Designing a minibinder against a Streptomyces ferredoxin

A glutamine stands on a short helix just past a glycine-rich loop, amid nonpolar patches and acidic side chains. This is the binding site on our target, a ferredoxin from Streptomyces. Everything said here about structures and binding comes from computed predictions, with nothing measured.

Target sequence: MRVTVDSEQCVGAGQCVLNAPEVFDQDDDGVVVLLRAEPDERDHEAVRTAGDLCPSASVVLQED

Starting binder, 94 residues: DEEEEKLLIERLKEAYERAFELVEELKKKKIPNKKIRRRLYAIIMNKKALKAAKEIRKSGEFSEEFVKKLKLIERFHRKSVRRNKRVLKELLNQ

Predicted starting complex, target first:
């Protein structure tokens, strides 16, 4: 699994950080920051949830 | 558990649909300052998510673990709304 973020589209809803805090953070402006582009397998479900819930589609997943 | 998690996801998606209706109305005002627009969008999104979590928690009886999760989600969104409103006020005073 590889993850990318679009910080320009990010609206600061915070679902990414809530669901996958090992993979995402928010900067001082509340914009998504990608901590790990290739998350550990144990985090894959959380990352899928974060992507599904992201209201501005700022989290994009590439699954093998 | 899975039913509880599915309910949360479903209700958050519904909340974001309502939030985007407000965001689309706000875009018509053509606010030029990107920092102000970003704060307004964040306030809208977090308020809707907060309301959804509260409504789920009040709607019935759920597992103790799920109720605890909902309360953490509510705290997160409440804190986010408060922070964004504070920063917005500072931006508007410049």
């Amino acid at each position: 699994m590889r993850v990318t973020v679009d910080s320009e589209q990010c609206v600061g809803a915070g679902q990414c950080v809530l669901n996958a805090p090992e993979v995402f953070d928010q900067d001082d402006d509340g914009v998504v920051v990608l901590l790990r582009a290739e998350p550990d397998e144990r985090d894959h479900e959380a990352v899928r949830t974060a992507g599904d819930l992201c209201p501005s589609a700022s989290v994009v997943l590439q699954e093998d | 558990d899975e039913e509880e998690e599915k309910l949360l996801i479903e209700r958050l998606k519904e909340a974001y649909e309502r939030a985007f209706e407000l965001v689309e109305e706000l875009k018509k005002k053509k606010i030029p300052n990107k920092k102000i627009r970003r704060r307004l969008y964040a306030i809208i999104m977090n308020k809707k998510a907060l309301k959804a979590a509260k409504e789920i928690r009040k709607s019935g009886e759920f597992s103790e673990e799920f109720v605890k999760k909902l309360k953490l989600i509510e705290r997160f969104h409440r804190k986010s709304v408060r922070r964004n409103k504070r920063v917005l006020k500072e931006l508007l005073n410049q």

The target's glutamine is Gln15, and the loop runs through Val11, Gly12, Ala13 and Gly14. Leu18, Leu53 and Pro55 offer further nonpolar surface, while Glu8, Asp28, Asp29 and Asp52 carry negative charge. The binder meets this site with three helices. Each step makes a replacement in the template, meaning the best design so far, and is judged against it.

1. What happens on changing the binder's Ile73 to Met? The design ranks higher, and Met73 enters the template. Ile73, in the third helix, has no steady contact with the target, whereas methionine just reaches the target's Gln15 and Leu18. A longer, flexible chain may fill the edge of the interface better, though such light contact is thin evidence.

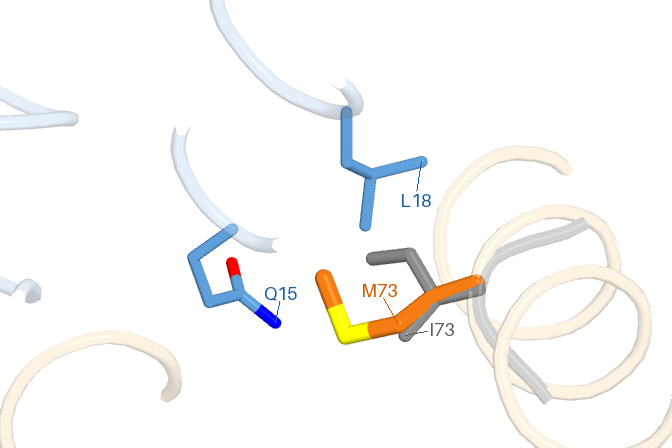
Ile73 to Met near the target's Gln15 and Leu18, with the old side chain gray, the new one orange and target residues blue. Dashes in these pictures mark polar contacts in a single prediction; the text goes by what most predictions agree on, which may be fewer bonds.

2. How does Met45 to Phe fare in the second helix? It is computed to be unfavorable, so methionine stays. Both side chains lie against the target's Val11, Ala13 and Pro55. Elsewhere, however, the binder's Lys13 stops packing on Asp52, and its Tyr16 leaves Ala13. The rigid ring may crowd a space to which methionine can adapt.

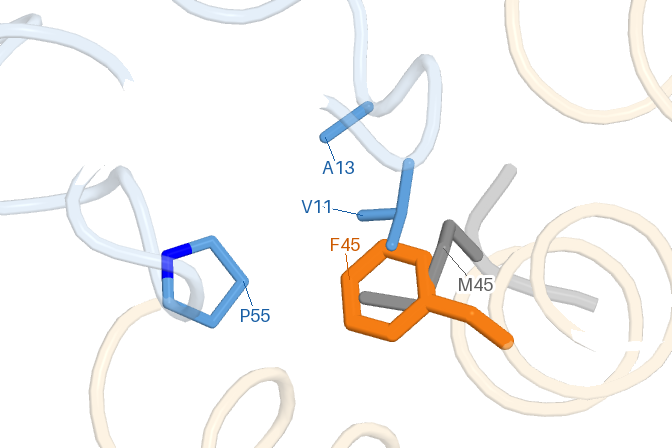
Met45 to Phe, with the target's Val11, Ala13 and Pro55.

3. What follows from Phe76 to Arg in the third helix? The variant is far less likely to bind, by the model, and is dropped. Phe76 covers the target's Gly14 and Leu18. With arginine, the binder cannot be placed reliably, so its contacts are unknown. A charged group plausibly suits this nonpolar patch poorly, even on an acidic target.

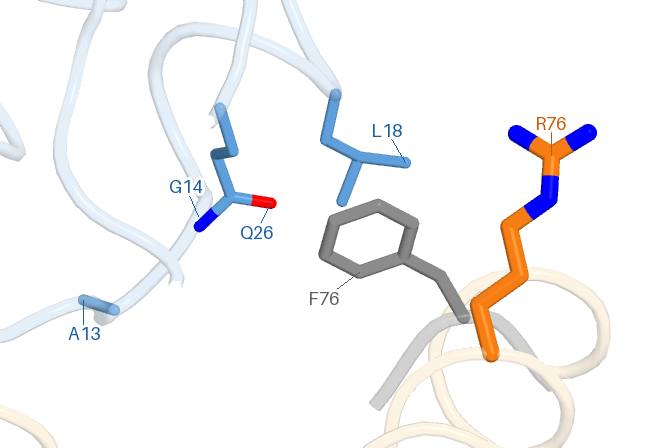
Phe76 to Arg, laid onto the earlier design's pose, with the target's Ala13, Gly14, Leu18 and Gln26.

4. What is the effect of Lys48 to Ala in the second helix? The replacement is predicted to be advantageous and is carried forward. Neither residue makes lasting contact with the target, so the contacts do not explain the gain. Alanine favors helix formation and might steady this part of the binder.

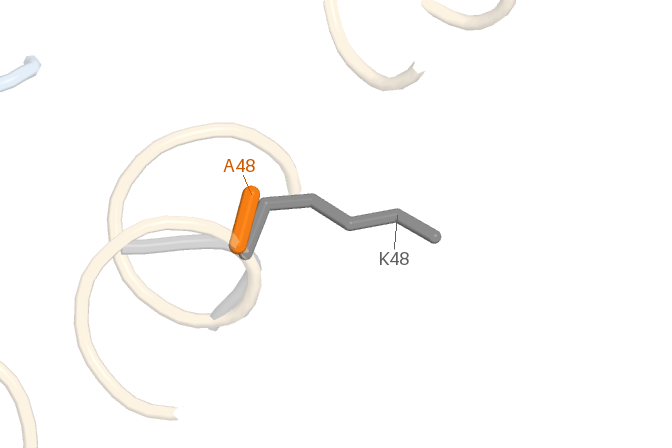
Lys48 to Ala, with no target residue close enough to be drawn.

5. Where does Tyr16 to Ala leave the design? It scores below the template, which keeps tyrosine. From the first helix, Tyr16 rests on the target's Ala13, Gln15 and Pro55 and hydrogen-bonds to Gln15. Alanine retains only Pro55. The binder's Asn46 gains contact with Ala13, but its Ile9 loses Leu53. Removing both ring and hydroxyl probably costs packing and polar pairing together.

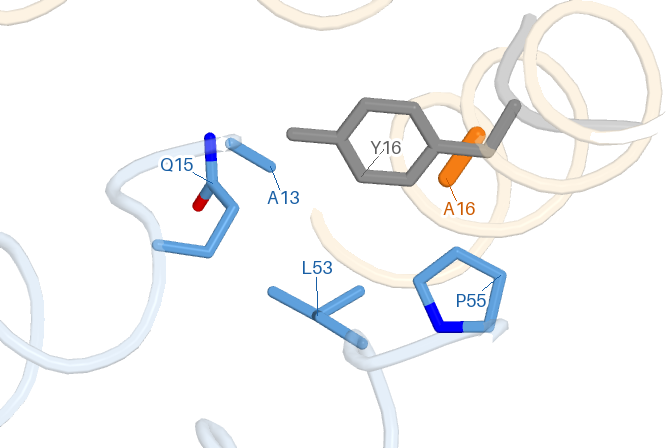
Tyr16 to Ala, with the target's Ala13, Gln15, Leu53 and Pro55.

6. What comes of Tyr41 to Trp in the second helix? It ranks far lower and is set aside. Tyrosine packs against the target's Val11, which tryptophan only grazes. The backbone hydrogen bond between the binder's Ala42 and Val11 also disappears. The larger ring may hold the helix away from the loop, preventing the close approach that a backbone bond needs.

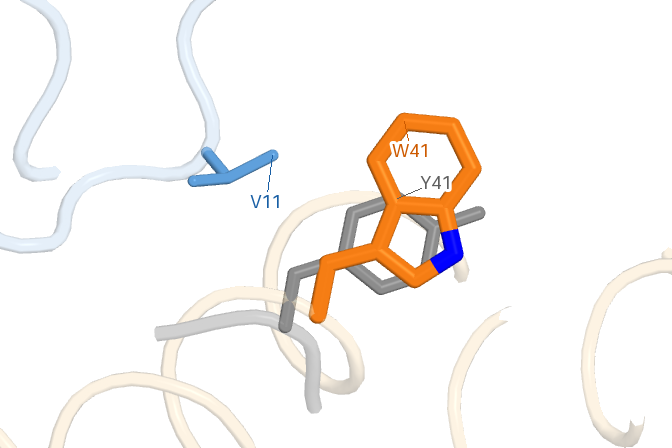
Tyr41 to Trp, with the target's Val11.

7. How does the model judge Ala49 to Thr in the second helix? It is predicted to be very damaging, and alanine remains. Either residue merely brushes the target's Gln15, but the surrounding packing shifts. The binder's Tyr16 trades Ala13 for Leu53, its Ile9 loses Leu53, and its Met73 settles on Leu18 as its His77 comes off. Threonine's branched side chain may disturb how the helices fit together.

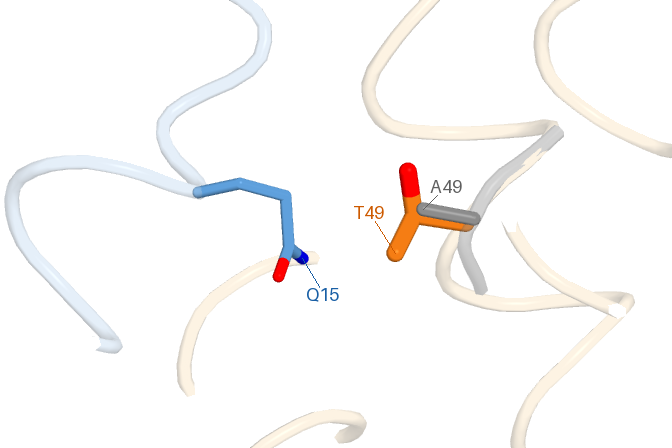
Ala49 to Thr, with the target's Gln15.

8. What does Ile9 to Glu do in the first helix? It is predicted to be tolerated, ranking about the same, and the template is unchanged. Like isoleucine, glutamate packs on the target's Leu53, though it brings a negative charge close to Asp52. The binder's Lys13 also gains contact with Leu53, which may offset any repulsion.

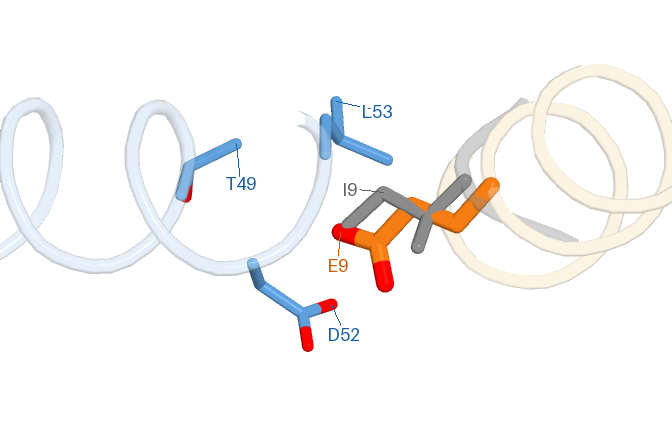
Ile9 to Glu, with the target's Thr49, Asp52 and Leu53.

9. What is the result of Phe76 to Ile? The design scores far below the template, so Phe76 is retained. Isoleucine still meets the target's Leu18 but no longer covers Gly14. Glycine leaves its backbone exposed, and a flat ring can lie closely over it. Together with step 3, this suggests that the position needs the ring's shape as well as nonpolar character.

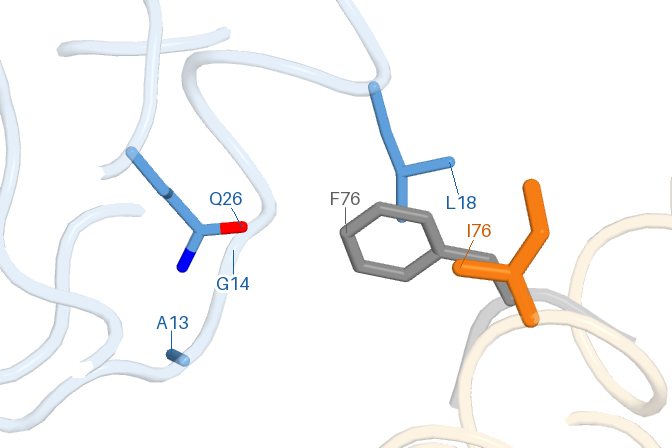
Phe76 to Ile, with the target's Ala13, Gly14, Leu18 and Gln26.

10. How does Phe20 to Leu turn out in the first helix? It is computed to be favorable, and Leu20 joins the template. Going into this step, Phe20 leans on the target's Val11 and Ser56, while leucine sits against Pro55 instead. The smaller side chain may fit the proline's nonpolar ring more comfortably.

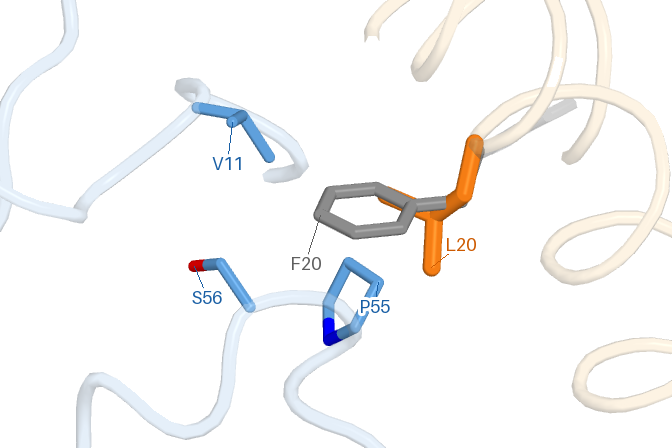
Phe20 to Leu, with the target's Val11, Pro55 and Ser56.

11. What does Met45 to Phe give with Ala48 and Leu20 now in place? It again ranks lower and is not kept. Packing on the target's Val11, Ala13 and Pro55 persists, but the binder's Leu20 loses Pro55. Its Lys35 and Arg38 also lose their salt bridges to Asp29 and Glu8, respectively. As in step 2, the ring seems to keep its own contacts at the expense of others.

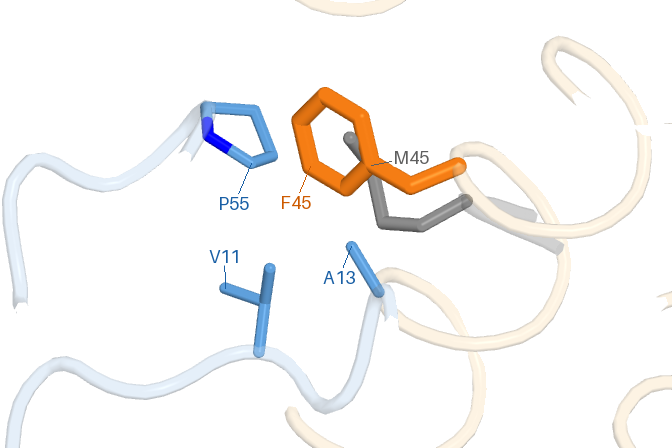
Met45 to Phe on the updated template, with the target's Val11, Ala13 and Pro55.

12. What happens with Arg39 to Lys in the second helix? The ranking is essentially unchanged, and the template keeps arginine. Lysine preserves the hydrogen bond to the target's Asp28 backbone and the salt bridge to Asp29, though not the packing on Asp29. The binder's Lys35 loses its bridge to Asp29, and its Arg83 loses its bond to Asp28. Either positive side chain appears adequate here.

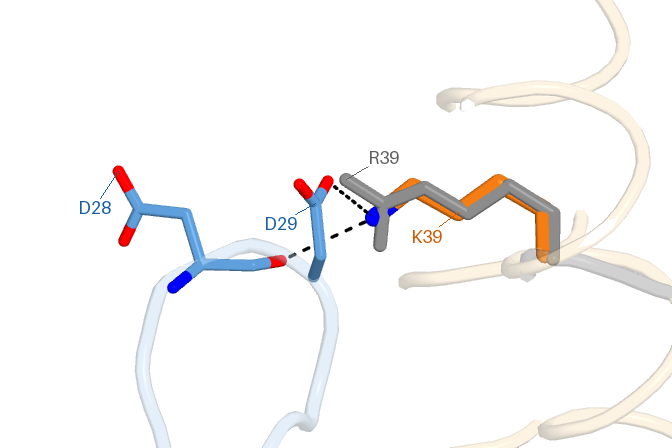
Arg39 to Lys, with the target's Asp28 and Asp29.

13. How does His77 to Leu fare in the third helix? Binding becomes far less likely, by the model, and histidine stays. His77 hydrogen-bonds to the target's Gln15 and rests on Leu18. Leucine does neither and makes only glancing contact with Ala13. It has no polar atoms in its side chain, so the glutamine's amide probably loses a valuable partner.

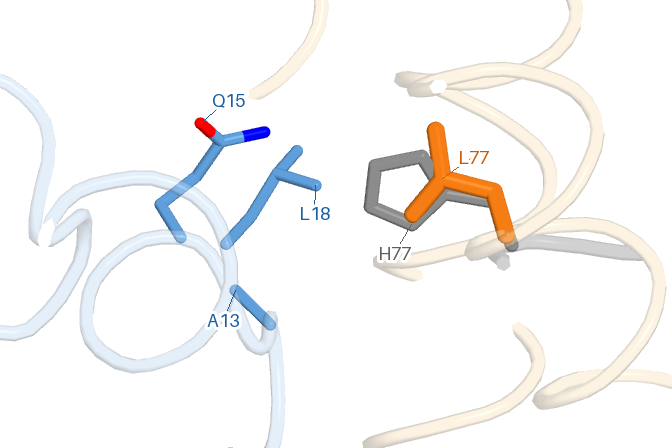
His77 to Leu, with the target's Ala13, Gln15 and Leu18.

14. What comes of Arg83 to Tyr in the third helix? It is computed to be strongly unfavorable and is discarded. Arginine donates a hydrogen bond to the backbone of the target's Asp28, while tyrosine only skims that residue. A stiff, neutral ring seems a poor substitute for a long, positive chain beside this acidic loop.

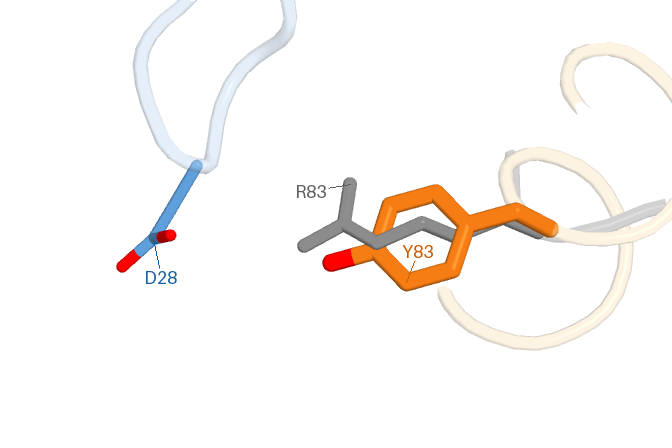
Arg83 to Tyr, with the target's Asp28.

15. What is the effect of Glu4 to Arg in the first helix? The design scores level with the template, so the replacement is not adopted. Neither side chain holds a contact with the target. Added positive charge could attract an acidic protein, but at this position it brings no evident benefit.

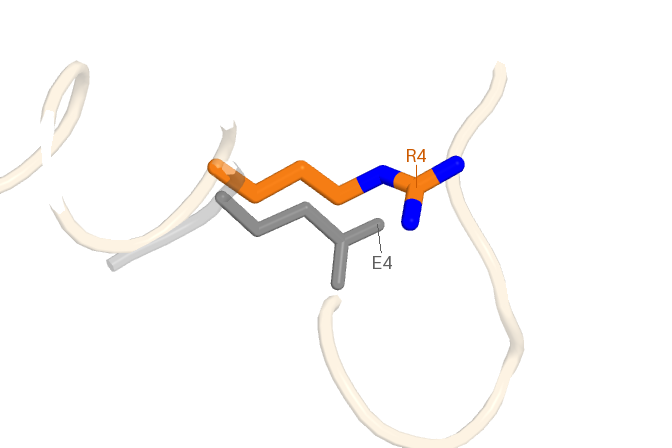
Glu4 to Arg, with no target residue near enough to be drawn.

16. Where does His77 to Met leave the design? It ranks far lower, and His77 is kept. Methionine lightly touches the target's Ala13, Gly14, Gln15 and Leu18, without histidine's hydrogen bond to Gln15. The binder gains contacts elsewhere: Ala42 packs on Gly12, Asn46 bonds to the Ala13 backbone, and Met73 packs on Leu18. These evidently do not compensate, which, with step 13, points to histidine's polar ring as important.

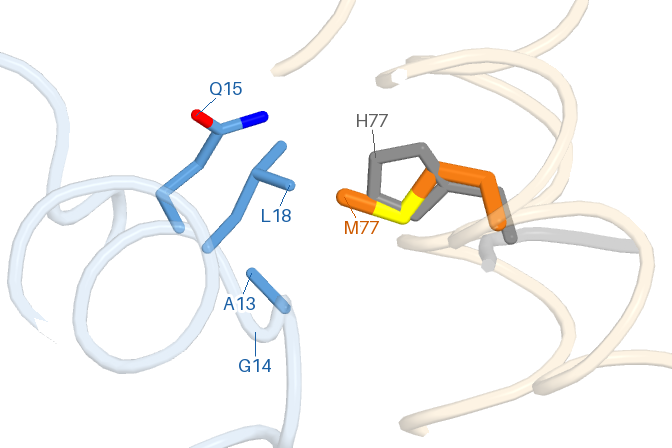
His77 to Met, with the target's Ala13, Gly14, Gln15 and Leu18.

17. How does the model judge Arg83 to Met? The variant scores below the template, which retains arginine. Methionine is long and flexible but cannot donate the hydrogen bond to the target's Asp28 backbone, and it finds no stable contact. Both neutral replacements lose that bond, and tyrosine's bulk may explain its heavier penalty. Since step 12 loses the bond at no clear cost, arginine's charge may matter too.

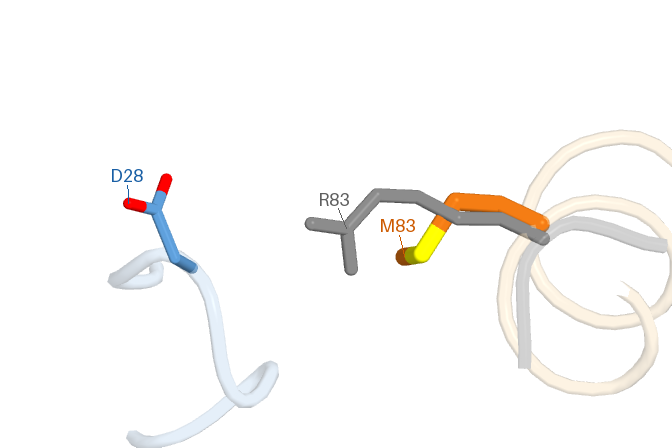
Arg83 to Met, with the target's Asp28.

The best design overall is the template from step 10, carrying Ile73 to Met, Lys48 to Ala and Phe20 to Leu. It ranks far above the starting binder, and its interface is predicted with confidence.

Final sequence: DEEEEKLLIERLKEAYERALELVEELKKKKIPNKKIRRRLYAIIMNKAALKAAKEIRKSGEFSEEFVKKLKLMERFHRKSVRRNKRVLKELLNQ

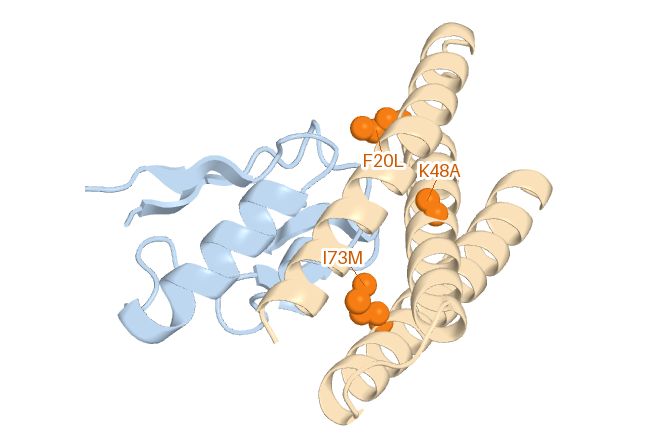
The whole final complex, with the target pale blue, the binder pale orange and the side chains that differ from the start as orange spheres.

What does this target want from a binder? The predictions favor closely fitted nonpolar side chains around its glycine-rich loop. On the binder, that means Phe76 over the target's Gly14 and Leu18, Tyr41 against Val11, flexible Met45 among Val11, Ala13 and Pro55, and Leu20 on Pro55. The target's Gln15 is best served by rings that can hydrogen-bond, as the binder's Tyr16 and His77 do. The binder's Ala42 and Asn46 also bond to the loop's backbone, though neither was varied.

Toward the acidic residues, the predictions favor positive side chains: arginine at binder position 83, and arginine or lysine at 39. The binder's Lys13, Lys34, Lys35 and Arg38 form further salt bridges whose individual worth is untested. Methionine at 73 and alanine at 48 are preferred despite little or no target contact, while positions 4 and 9 tolerate the charged residues tried.

The changes to avoid, by the model, are extra bulk at binder positions 41, 45 and 49, loss of the rings at 16, 76 and 77, and a neutral side chain at 83.